User: What is the target, and where does the binder sit on it?

Model: The target is a carbohydrate kinase PfkB domain-containing protein, possibly just one domain of it. The site combines a beta strand with nearby helices and loops, including the end of the chain.

User: Here is the target: MKNKFLYDFISVGSLSYDRNKYDDVINHSPVAGGAAAYSAKTSMDLGLRTGMVTSISDDYPLKKYLKQVDLIRKNKAKIPVFYNYFSGQTRVQKLFDFSTHITANNLPKNLSTKILFVAPLFDEISPDCYDWFNNEISCLVPSGWLREKRNNSSVFLKNNISKIHKGKWDIVVVSNDELISANISLSDLSKISKYLCVTKGNRGVEIFTNNESILVPAFEVKHKDLNGAGDVWATSFTIAISQGKNHIESAQFANACSAISIKYKGLEFRLIDREIHQLIDTI

And here is the starting design, a 90-residue minibinder: VILRPVKRRIRDPRVAREAVRAFLEYIRELSGLSPDDVEIYISGNPGYRLYLTRRRRPAYELWARFRGYLYHLVYTERSGPRYAVKRRLR

Predicted complex (target, then binder):
Amino acid sequence: MKNKFLYDFISVGSLSYDRNKYDDVINHSPVAGGAAAYSAKTSMDLGLRTGMVTSISDDYPLKKYLKQVDLIRKNKAKIPVFYNYFSGQTRVQKLFDFSTHITANNLPKNLSTKILFVAPLFDEISPDCYDWFNNEISCLVPSGWLREKRNNSSVFLKNNISKIHKGKWDIVVVSNDELISANISLSDLSKISKYLCVTKGNRGVEIFTNNESILVPAFEVKHKDLNGAGDVWATSFTIAISQGKNHIESAQFANACSAISIKYKGLEFRLIDREIHQLIDTI
Amino acid sequence: VILRPVKRRIRDPRVAREAVRAFLEYIRELSGLSPDDVEIYISGNPGYRLYLTRRRRPAYELWARFRGYLYHLVYTERSGPRYAVKRRLR
């Protein structure tokens, strides 16, 4: 078989730990996470040859969750810990222990990948990452370029679109809450994207293209952990698009993948083709 | 609300009424306005094919023009709304 690309999928972004507190109940142990980890796990589960450009610490459970993912960059760094305080439908987030910066340094030259997936956690990725690879399709989850931190370590969102590379991303994925919190217009994001996808939790996703928008309802599931749902969605959608599916079909696929992922804590989910199709068949 | 059957495939009038209600809700959500005197075209499709299932499902397709947009809903008898489209006419 001829493979034009060294990787099917490269995920760029920091790893992290999440400590979740629900209605003042403290989680006993931190949960391995990070947008790049959720995306790499999703890609690996869907059978793609997956690389990751990240910073790594010795204690991160790579062999448990990301065994088949190839770590392209080998530099060690202290990875961040997010403290997530949930009350009802709101989340207050605090960020400690963040000092990494992801640049082109020590990256192999002329790397090729079919899909480039960029998902910063907190401004750690250089914006020129758009140009680091030879890729066919690009996806951006821009949350980490929109985040800022107050003096008390609480995280909030700000309209920092000017930090984003001016090139046209094939897919941009944001949540509706992020748009509101950061006061970002759909027009500004549409200028840098072919598909602008706005996730709406249990209401599904709205996808903006040229002169239309499409609302695709979500699957109803009892969730256990909502962290990473947007990253799983963005990854699944981008993979489906890369395989020649249209955006409605790709959103249905991504809704199913995200619905499965949120039934499990952190990275403990497994995307199995039979289970994805079984959920879609309930339609 | 004025219903205009485009095709005669109304297998279950209760499901068709549910589809119309869902469609009006989507127009309201996507436009931010309550649709008044909207003309809804509705057609049955006994074997609508969804991407990932290989199966065909009985469905209704609904269309309406409202405030410069064309709205379209696919509503399956099995599971209700599948997707809704809002498209600018100009």
């Amino acid at each position: 078989m001829k493979n034009k690309f060294l990787y099917d999928f490269i995920s760029v972004g920091s790893l992290s730990y999440d400590r979740n507190k629900y209605d003042d109940v403290i989680n006993h142990s931190p949960v391995a996470g990070g947008a790049a980890a959720y995306s790499a796990k999703t890609s690996m589960d869907l059978g793609l040859r997956t690389g990751m450009v990240t910073s790594i610490s010795d204690d991160y459970p790579l062999k448990k969750y990301l065994k088949q993912v190839d770590l392209i960059r080998k530099n060690k760094a202290k990875i961040p810990v997010f403290y997530n305080y949930f009350s009802g439908q709101t989340r207050v987030q605090k960020l400690f222990d963040f000092s990494t910066h992801i640049t082109a340094n020590n990256l192999p030259k002329n790397l090729s990948t079919k899909i480039l997936f960029v998902a910063p956690l907190f401004d750690e990725i250089s914006p020129d990452c758009y140009d680091w690879f030879n890729n066919e399709i690009s996806c951006l989850v821009p949350s980490g370029w929109l985040r800022e931190k107050r003096n008390n370590s609480s995280v909030f969102l700000k309209n920092n679109i000017s930090k984003i590379h001016k090139g046209k991303w094939d897919i941009v994925v944001v949540s509706n809450d992020e748009l509101i919190s950061a006061n970002i217009s759909l027009s500004d994001l549409s200028k840098i994207s072919k598909y602008l996808c706005v996730t709406k939790g249990n209401r599904g996703v709205e996808i903006f293209t040229n002169n239309e928008s499409i609302l695709v309802p979500a699957f109803e599931v009892k969730h256990k952990d909502l962290n990473g749902a947007g990253d799983v969605w963005a990854t699944s959608f981008t993979i489906a698009i890369s395989q020649g599916k249209n955006h409605i079909e790709s959103a249905q696929f991504a809704n199913a993948c995200s619905a499965i992922s949120i039934k499990y804590k952190g990275l403990e989910f497994r995307l199995i083709d039979r289970e994805i199709h079984q959920l879609i068949d309930t339609i | 609300v004025i219903l205009r059957p485009v095709k005669r495939r109304i297998r279950d009038p209760r499901v068709a009424r549910e589809a119309v209600r869902a469609f009006l809700e989507y127009i309201r959500e996507l436009s931010g306005l309550s649709p008044d005197d909207v003309e809804i075209y509705i057609s049955g499709n006994p074997g609508y094919r969804l991407y990932l299932t290989r199966r065909r499902r009985p469905a209704y397709e609904l269309w309406a023009r409202f405030r410069g947009y064309l709205y379209h809903l696919v509503y399956t008898e099995r599971s209700g709304p599948r997707y809704a489209v809002k498209r600018r006419l100009r």

How do they meet?

Model: Binder residues Ala84, Lys86 and Arg88 pair backbone to backbone with target Leu215, Ser213 and Asn211. Binder Leu52 rests against target Lys245, Phe253 and Ile280, while several other side chains gather around the target's terminal Ile283.

All structures here are predicted, and every change in binding is computed from them rather than measured. Each mutant is compared with the parent, meaning the best design so far.

User: Do T53H and V85H strengthen the binder's hold on the target?

Model: No, predicted binding gets far weaker. In the parent, loop residue Thr53 touches target Ile280, and Val85, on the pairing strand, lies against target Ile214. The mutant cannot be placed reliably, so its contacts are unknown. Larger, polar histidines may suit these hydrophobic spots poorly, but neither substitution is tested alone.

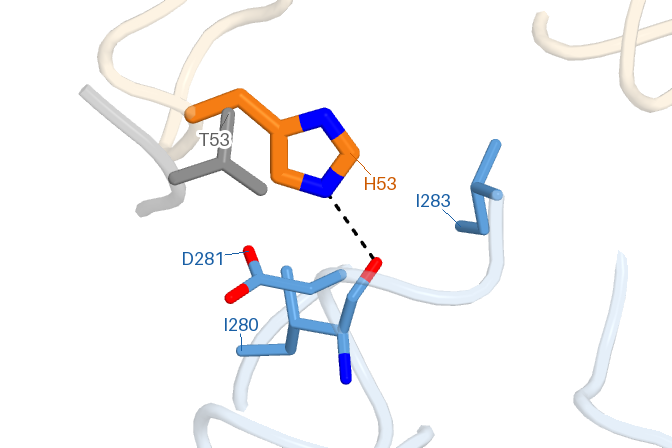
T53H is shown with the old side chain in gray, the new one in orange, and target Ile280, Asp281 and Ile283 in blue. Only one of the repeated predictions is pictured each time, with dashes for its possible hydrogen bonds; only those that persist from model to model count as bonds in the text.

User: Do R57K and V85Q make the binder stickier?

Model: No, it is predicted to be much less sticky, with no dependable bound arrangement. The parent's Arg57 hydrogen bonds to the backbone of target Asp281 and Ile283, which lysine may struggle to bridge without arginine's forked tip. Glutamine at 85 would put a polar amide beside target Ile214. Either could be responsible.

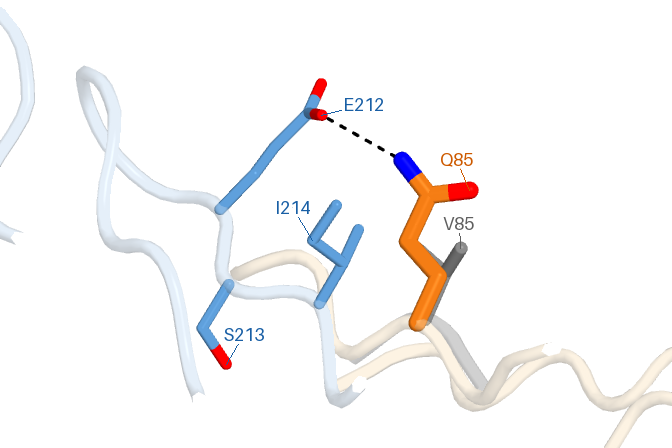
V85Q is shown beside target Glu212, Ser213 and Ile214.

User: True or false: R82L makes this a weaker binder.

Model: False, it becomes a far stronger binder in the model, and this mutant is the new parent. Arg82, on the pairing strand, lies against target Ile283, whereas Leu82 only grazes target Val216, Pro217, Gln252 and Ile283. Binder Arg78 gains a hydrogen bond to the Ile283 backbone, though Thr53 loses touch with target Ile280. A compact, uncharged side chain probably suits this largely nonpolar corner and may let its neighbors settle.

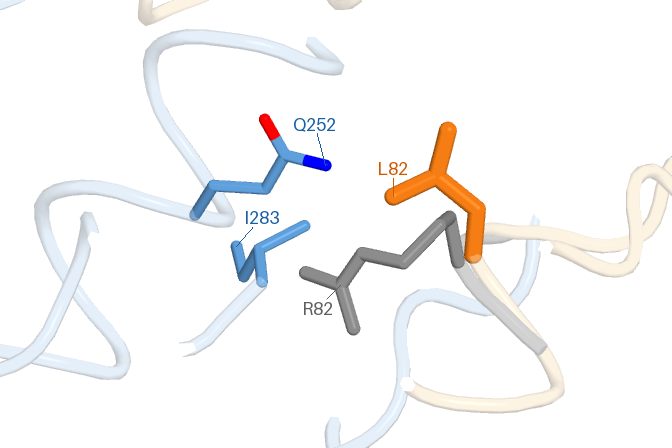
R82L is shown with target Gln252 and Ile283.

User: After P13E and G80I, does the binder attach better than before?

Model: No, it is expected to attach less well. Helix position 13 makes no lasting target contact with either residue. Ile80 reaches target Ile283, unlike glycine, and binder Pro81 and Leu82 gain packing too, but Arg78 and Ser79 stop packing against Ile283. The bulkier residue may displace them, or losing proline or glycine may disturb the backbone.

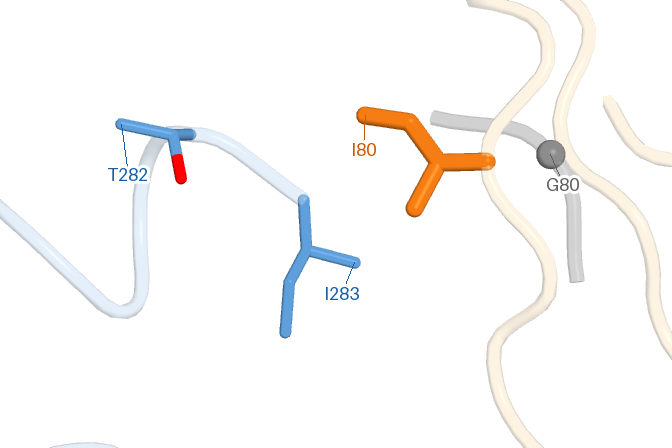
G80I is shown near target Thr282 and Ile283.

User: Does L52K strengthen the hold?

Model: No, computed binding gets weaker. The parent's Leu52 nestles among target Lys245, Gln252, Phe253 and Ile280. Lysine gives these up for target Glu249, and binder Arg78 loses its grip on target Ile283. An opposite charge nearby apparently cannot repay the lost hydrophobic packing.

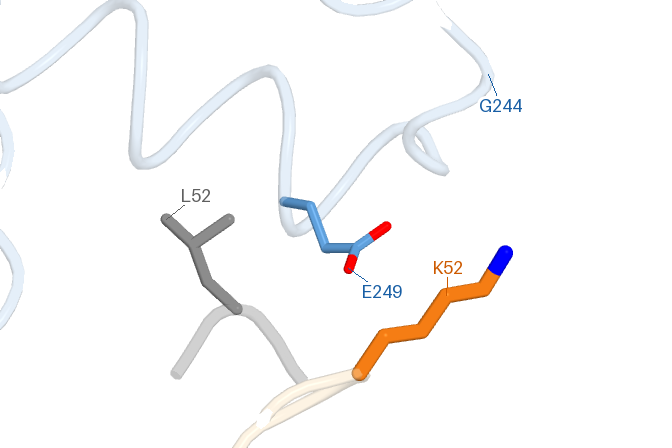
L52K is shown near target Gly244 and Glu249, with the old binder laid onto the new pose.

User: Does K86E make it stickier?

Model: No, the prediction is less sticky. Glu86 keeps the backbone pairing with target Ser213, while binder Arg78 loses its hydrogen bond to target Ile283. The local contacts do not explain the decline, but the target carries Glu206 and Glu212 in this region, so repulsion is plausible.

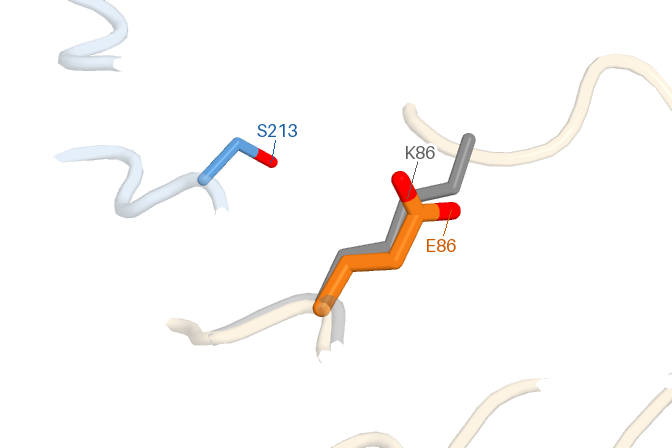
K86E is shown opposite target Ser213.

User: True or false: L50A together with K86E weakens binding.

Model: True, modelled binding is weaker. Binder Leu50 packs against target Ile283, whereas alanine only brushes it and Gln252. Glu86 still pairs with target Ser213 but sits close to target Glu206, supporting the idea of repulsion. Despite gains at binder Leu82 and Arg88, Leu52 loses target Gln252, and Arg78 loses hydrogen bonds to target Asp281 and Ile283. Since K86E hurts alone, the effect of L50A is unclear.

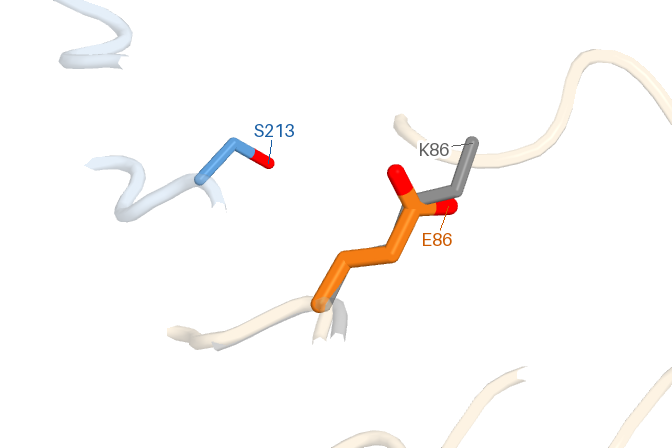
K86E in this double mutant is shown with target Ser213.

User: Does the binder attach better after G80I and V85I?

Model: No, it attaches far less well in the prediction. Here Ile80, like glycine, finds no steady partner. The parent's Val85 touches target Glu212 and Ile214, but Ile85 keeps only Ile214. Binder Leu82 gains packing on target Ile283 as Arg78 loses it. Position 85 may have little room for even an extra methyl group, although G80I could share the blame.

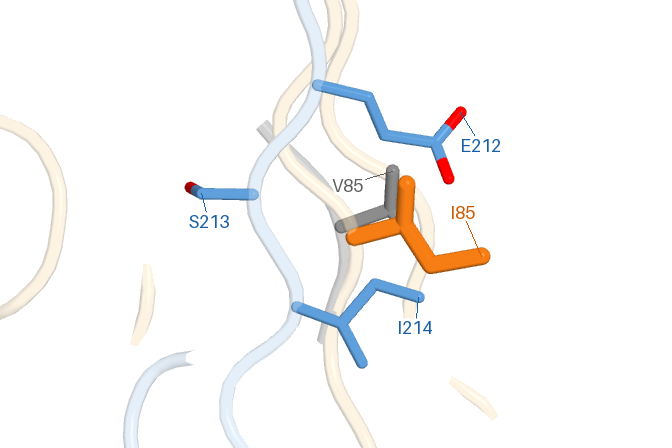
V85I is shown against target Glu212, Ser213 and Ile214.

User: Do L30T and P81I strengthen the hold?

Model: Yes, they strengthen predicted binding, and both join R82L in the parent. Binder Pro81 only skims target Pro217, while Ile81 packs against it. In the binder's helix, Thr30 makes less contact with target Glu206 than leucine does. Binder Glu29 also loses its salt bridge to target Arg203, and Arg78 its hydrogen bond to target Asp281. Better packing and a residue more suited to a strand at 81 may outweigh those losses, though the two substitutions are not separated.

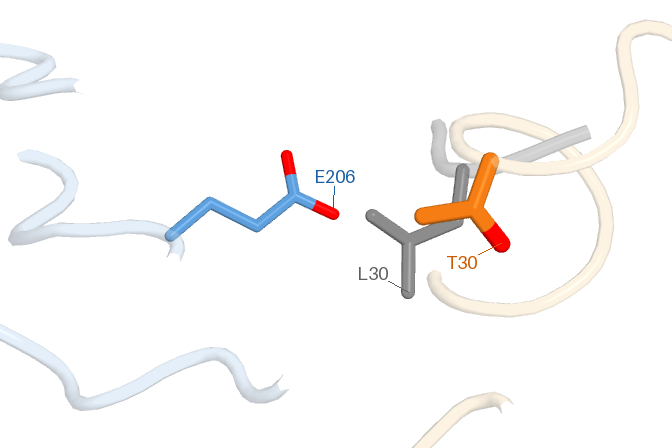
L30T is shown next to target Glu206.

User: Do A84R and R87Y make the binder stickier?

Model: No, it is computed to be far less sticky. Arg84 keeps the backbone bond to target Leu215 and adds packing there, but binder Tyr26 loses its own contact with Leu215, perhaps crowded out. Tyr87 still touches target Glu212 but cannot form the salt bridge that Arg87 makes. Both losses may matter.

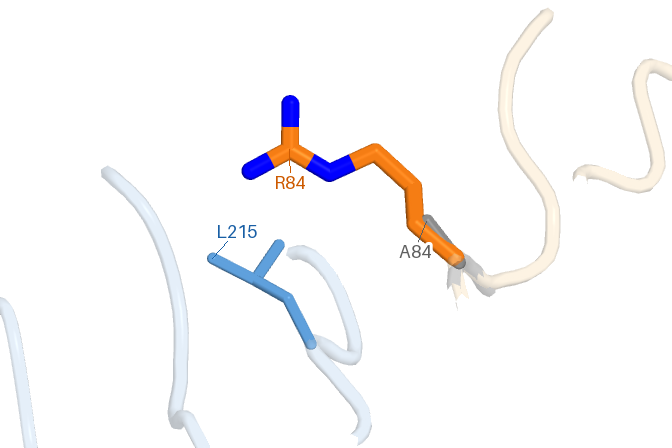
A84R is shown with target Leu215.

User: True or false: T30E with K86P makes a weaker binder.

Model: True, it is predicted to be far weaker, and no trustworthy placement emerges. In the parent, Thr30 lightly touches target Glu206, and Lys86 pairs with target Ser213. Proline lacks a backbone amide hydrogen and fits strands poorly, so it probably disrupts the pairing. Glu30 may also repel target Glu206.

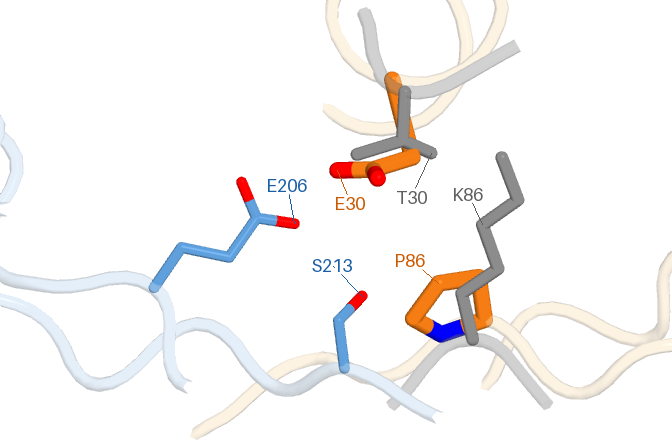
K86P and T30E are shown with target Glu206 and Ser213.

User: After K7G and Y51K, does it attach better?

Model: Yes, it attaches better in the model, and both substitutions pass into the parent. Loop position 7 has no stable target contact before or after. Lys51 lies against target Glu249, just as Tyr51 does, so the contacts show no clear cause. A positive charge beside that glutamate may help, though no salt bridge appears and K7G could contribute indirectly.

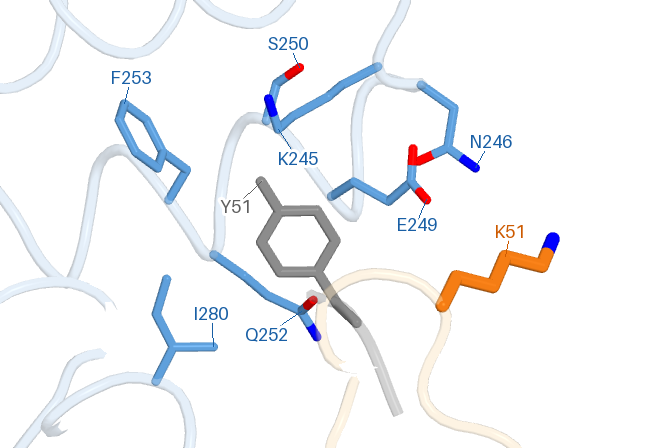
Y51K is shown with target Glu249 and neighbors including Lys245, Gln252 and Phe253.

User: Do A84G and R87N strengthen the hold?

Model: No, expected binding gets weaker. Gly84 retains the backbone bond to target Leu215, and Asn87 still touches target Glu212, but the salt bridge is gone. That missing charge is a likely cost, and flexible glycine may also loosen the strand.

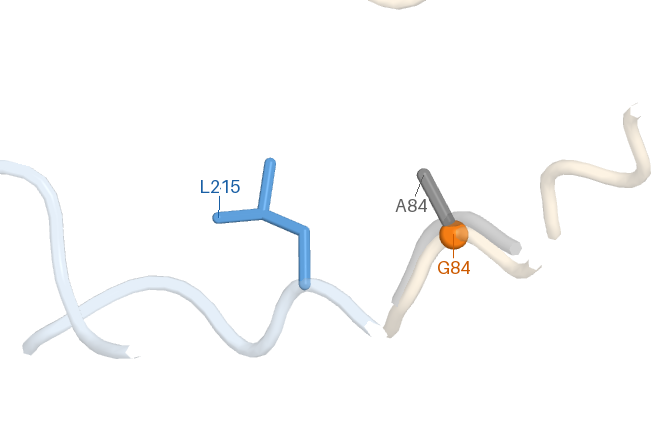
A84G is shown across from target Leu215.

User: Do L50V and Y83W make it stickier?

Model: No, it is predicted to be about equally sticky, so the parent stays. Val50 keeps leucine's contact with target Ile283, and Trp83 keeps tyrosine's with target Ile248. Binder Leu52 gains target Glu249, Arg78 trades packing on target Ile283 for contacts with Asp281 and Thr282, and Arg87 loses its salt bridge. These conservative substitutions may be tolerated, or their effects may cancel.

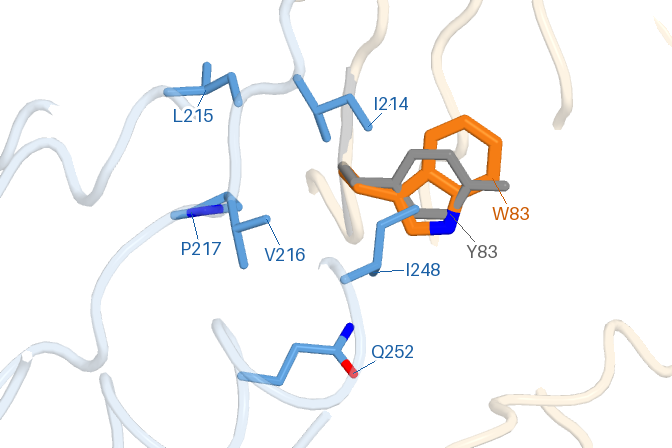
Y83W is shown among target residues including Ile214, Val216, Ile248 and Gln252.

User: Which design comes out best overall?

Model: The one carrying K7G, L30T, Y51K, P81I and R82L. It is predicted to bind far better than the start, with a confidently modelled interface.

Its sequence is: VILRPVGRRIRDPRVAREAVRAFLEYIRETSGLSPDDVEIYISGNPGYRLKLTRRRRPAYELWARFRGYLYHLVYTERSGILYAVKRRLR

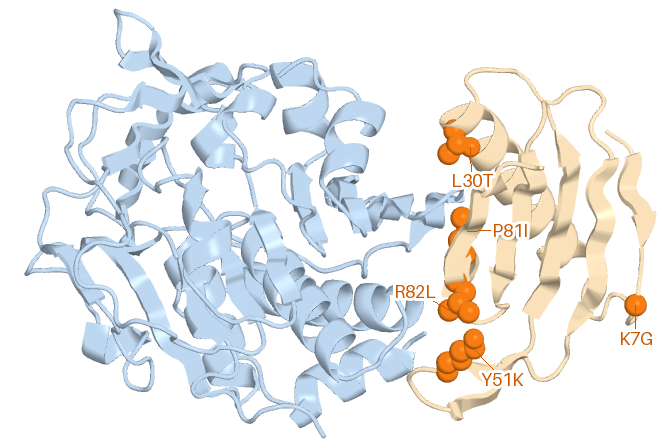
The whole final complex is shown with the target in pale blue, the binder in pale orange, and side chains that differ from the start as orange spheres.

User: What does this target want from a binder?

Model: The predictions favor a binder strand whose positions 84, 86 and 88 pair with target Leu215, Ser213 and Asn211. Along it, they favor small alanine at 84, valine at 85 against target Ile214, and positive side chains at 86 and 87 near target Glu206 and Glu212.

They also favor hydrophobic binder residues nearby: Ile81 on target Pro217, leucine at 82, an aromatic ring at 83 on target Ile248, and Leu52 against target Ile280. Around the target's terminal residues, the best design keeps an aliphatic side chain at 50 and hydrogen bonds from Arg57 and Arg78, while its Lys51 lies by target Glu249.

The predictions argue against charged replacements for the leucines at 52 and 82, and against glutamate at 86, with a single substitution informing each position. Proline at 86, larger or polar residues at 85, isoleucine at 80, arginine or glycine at 84 and loss of the charge at 87 also look unfavorable, though that evidence comes only from paired substitutions.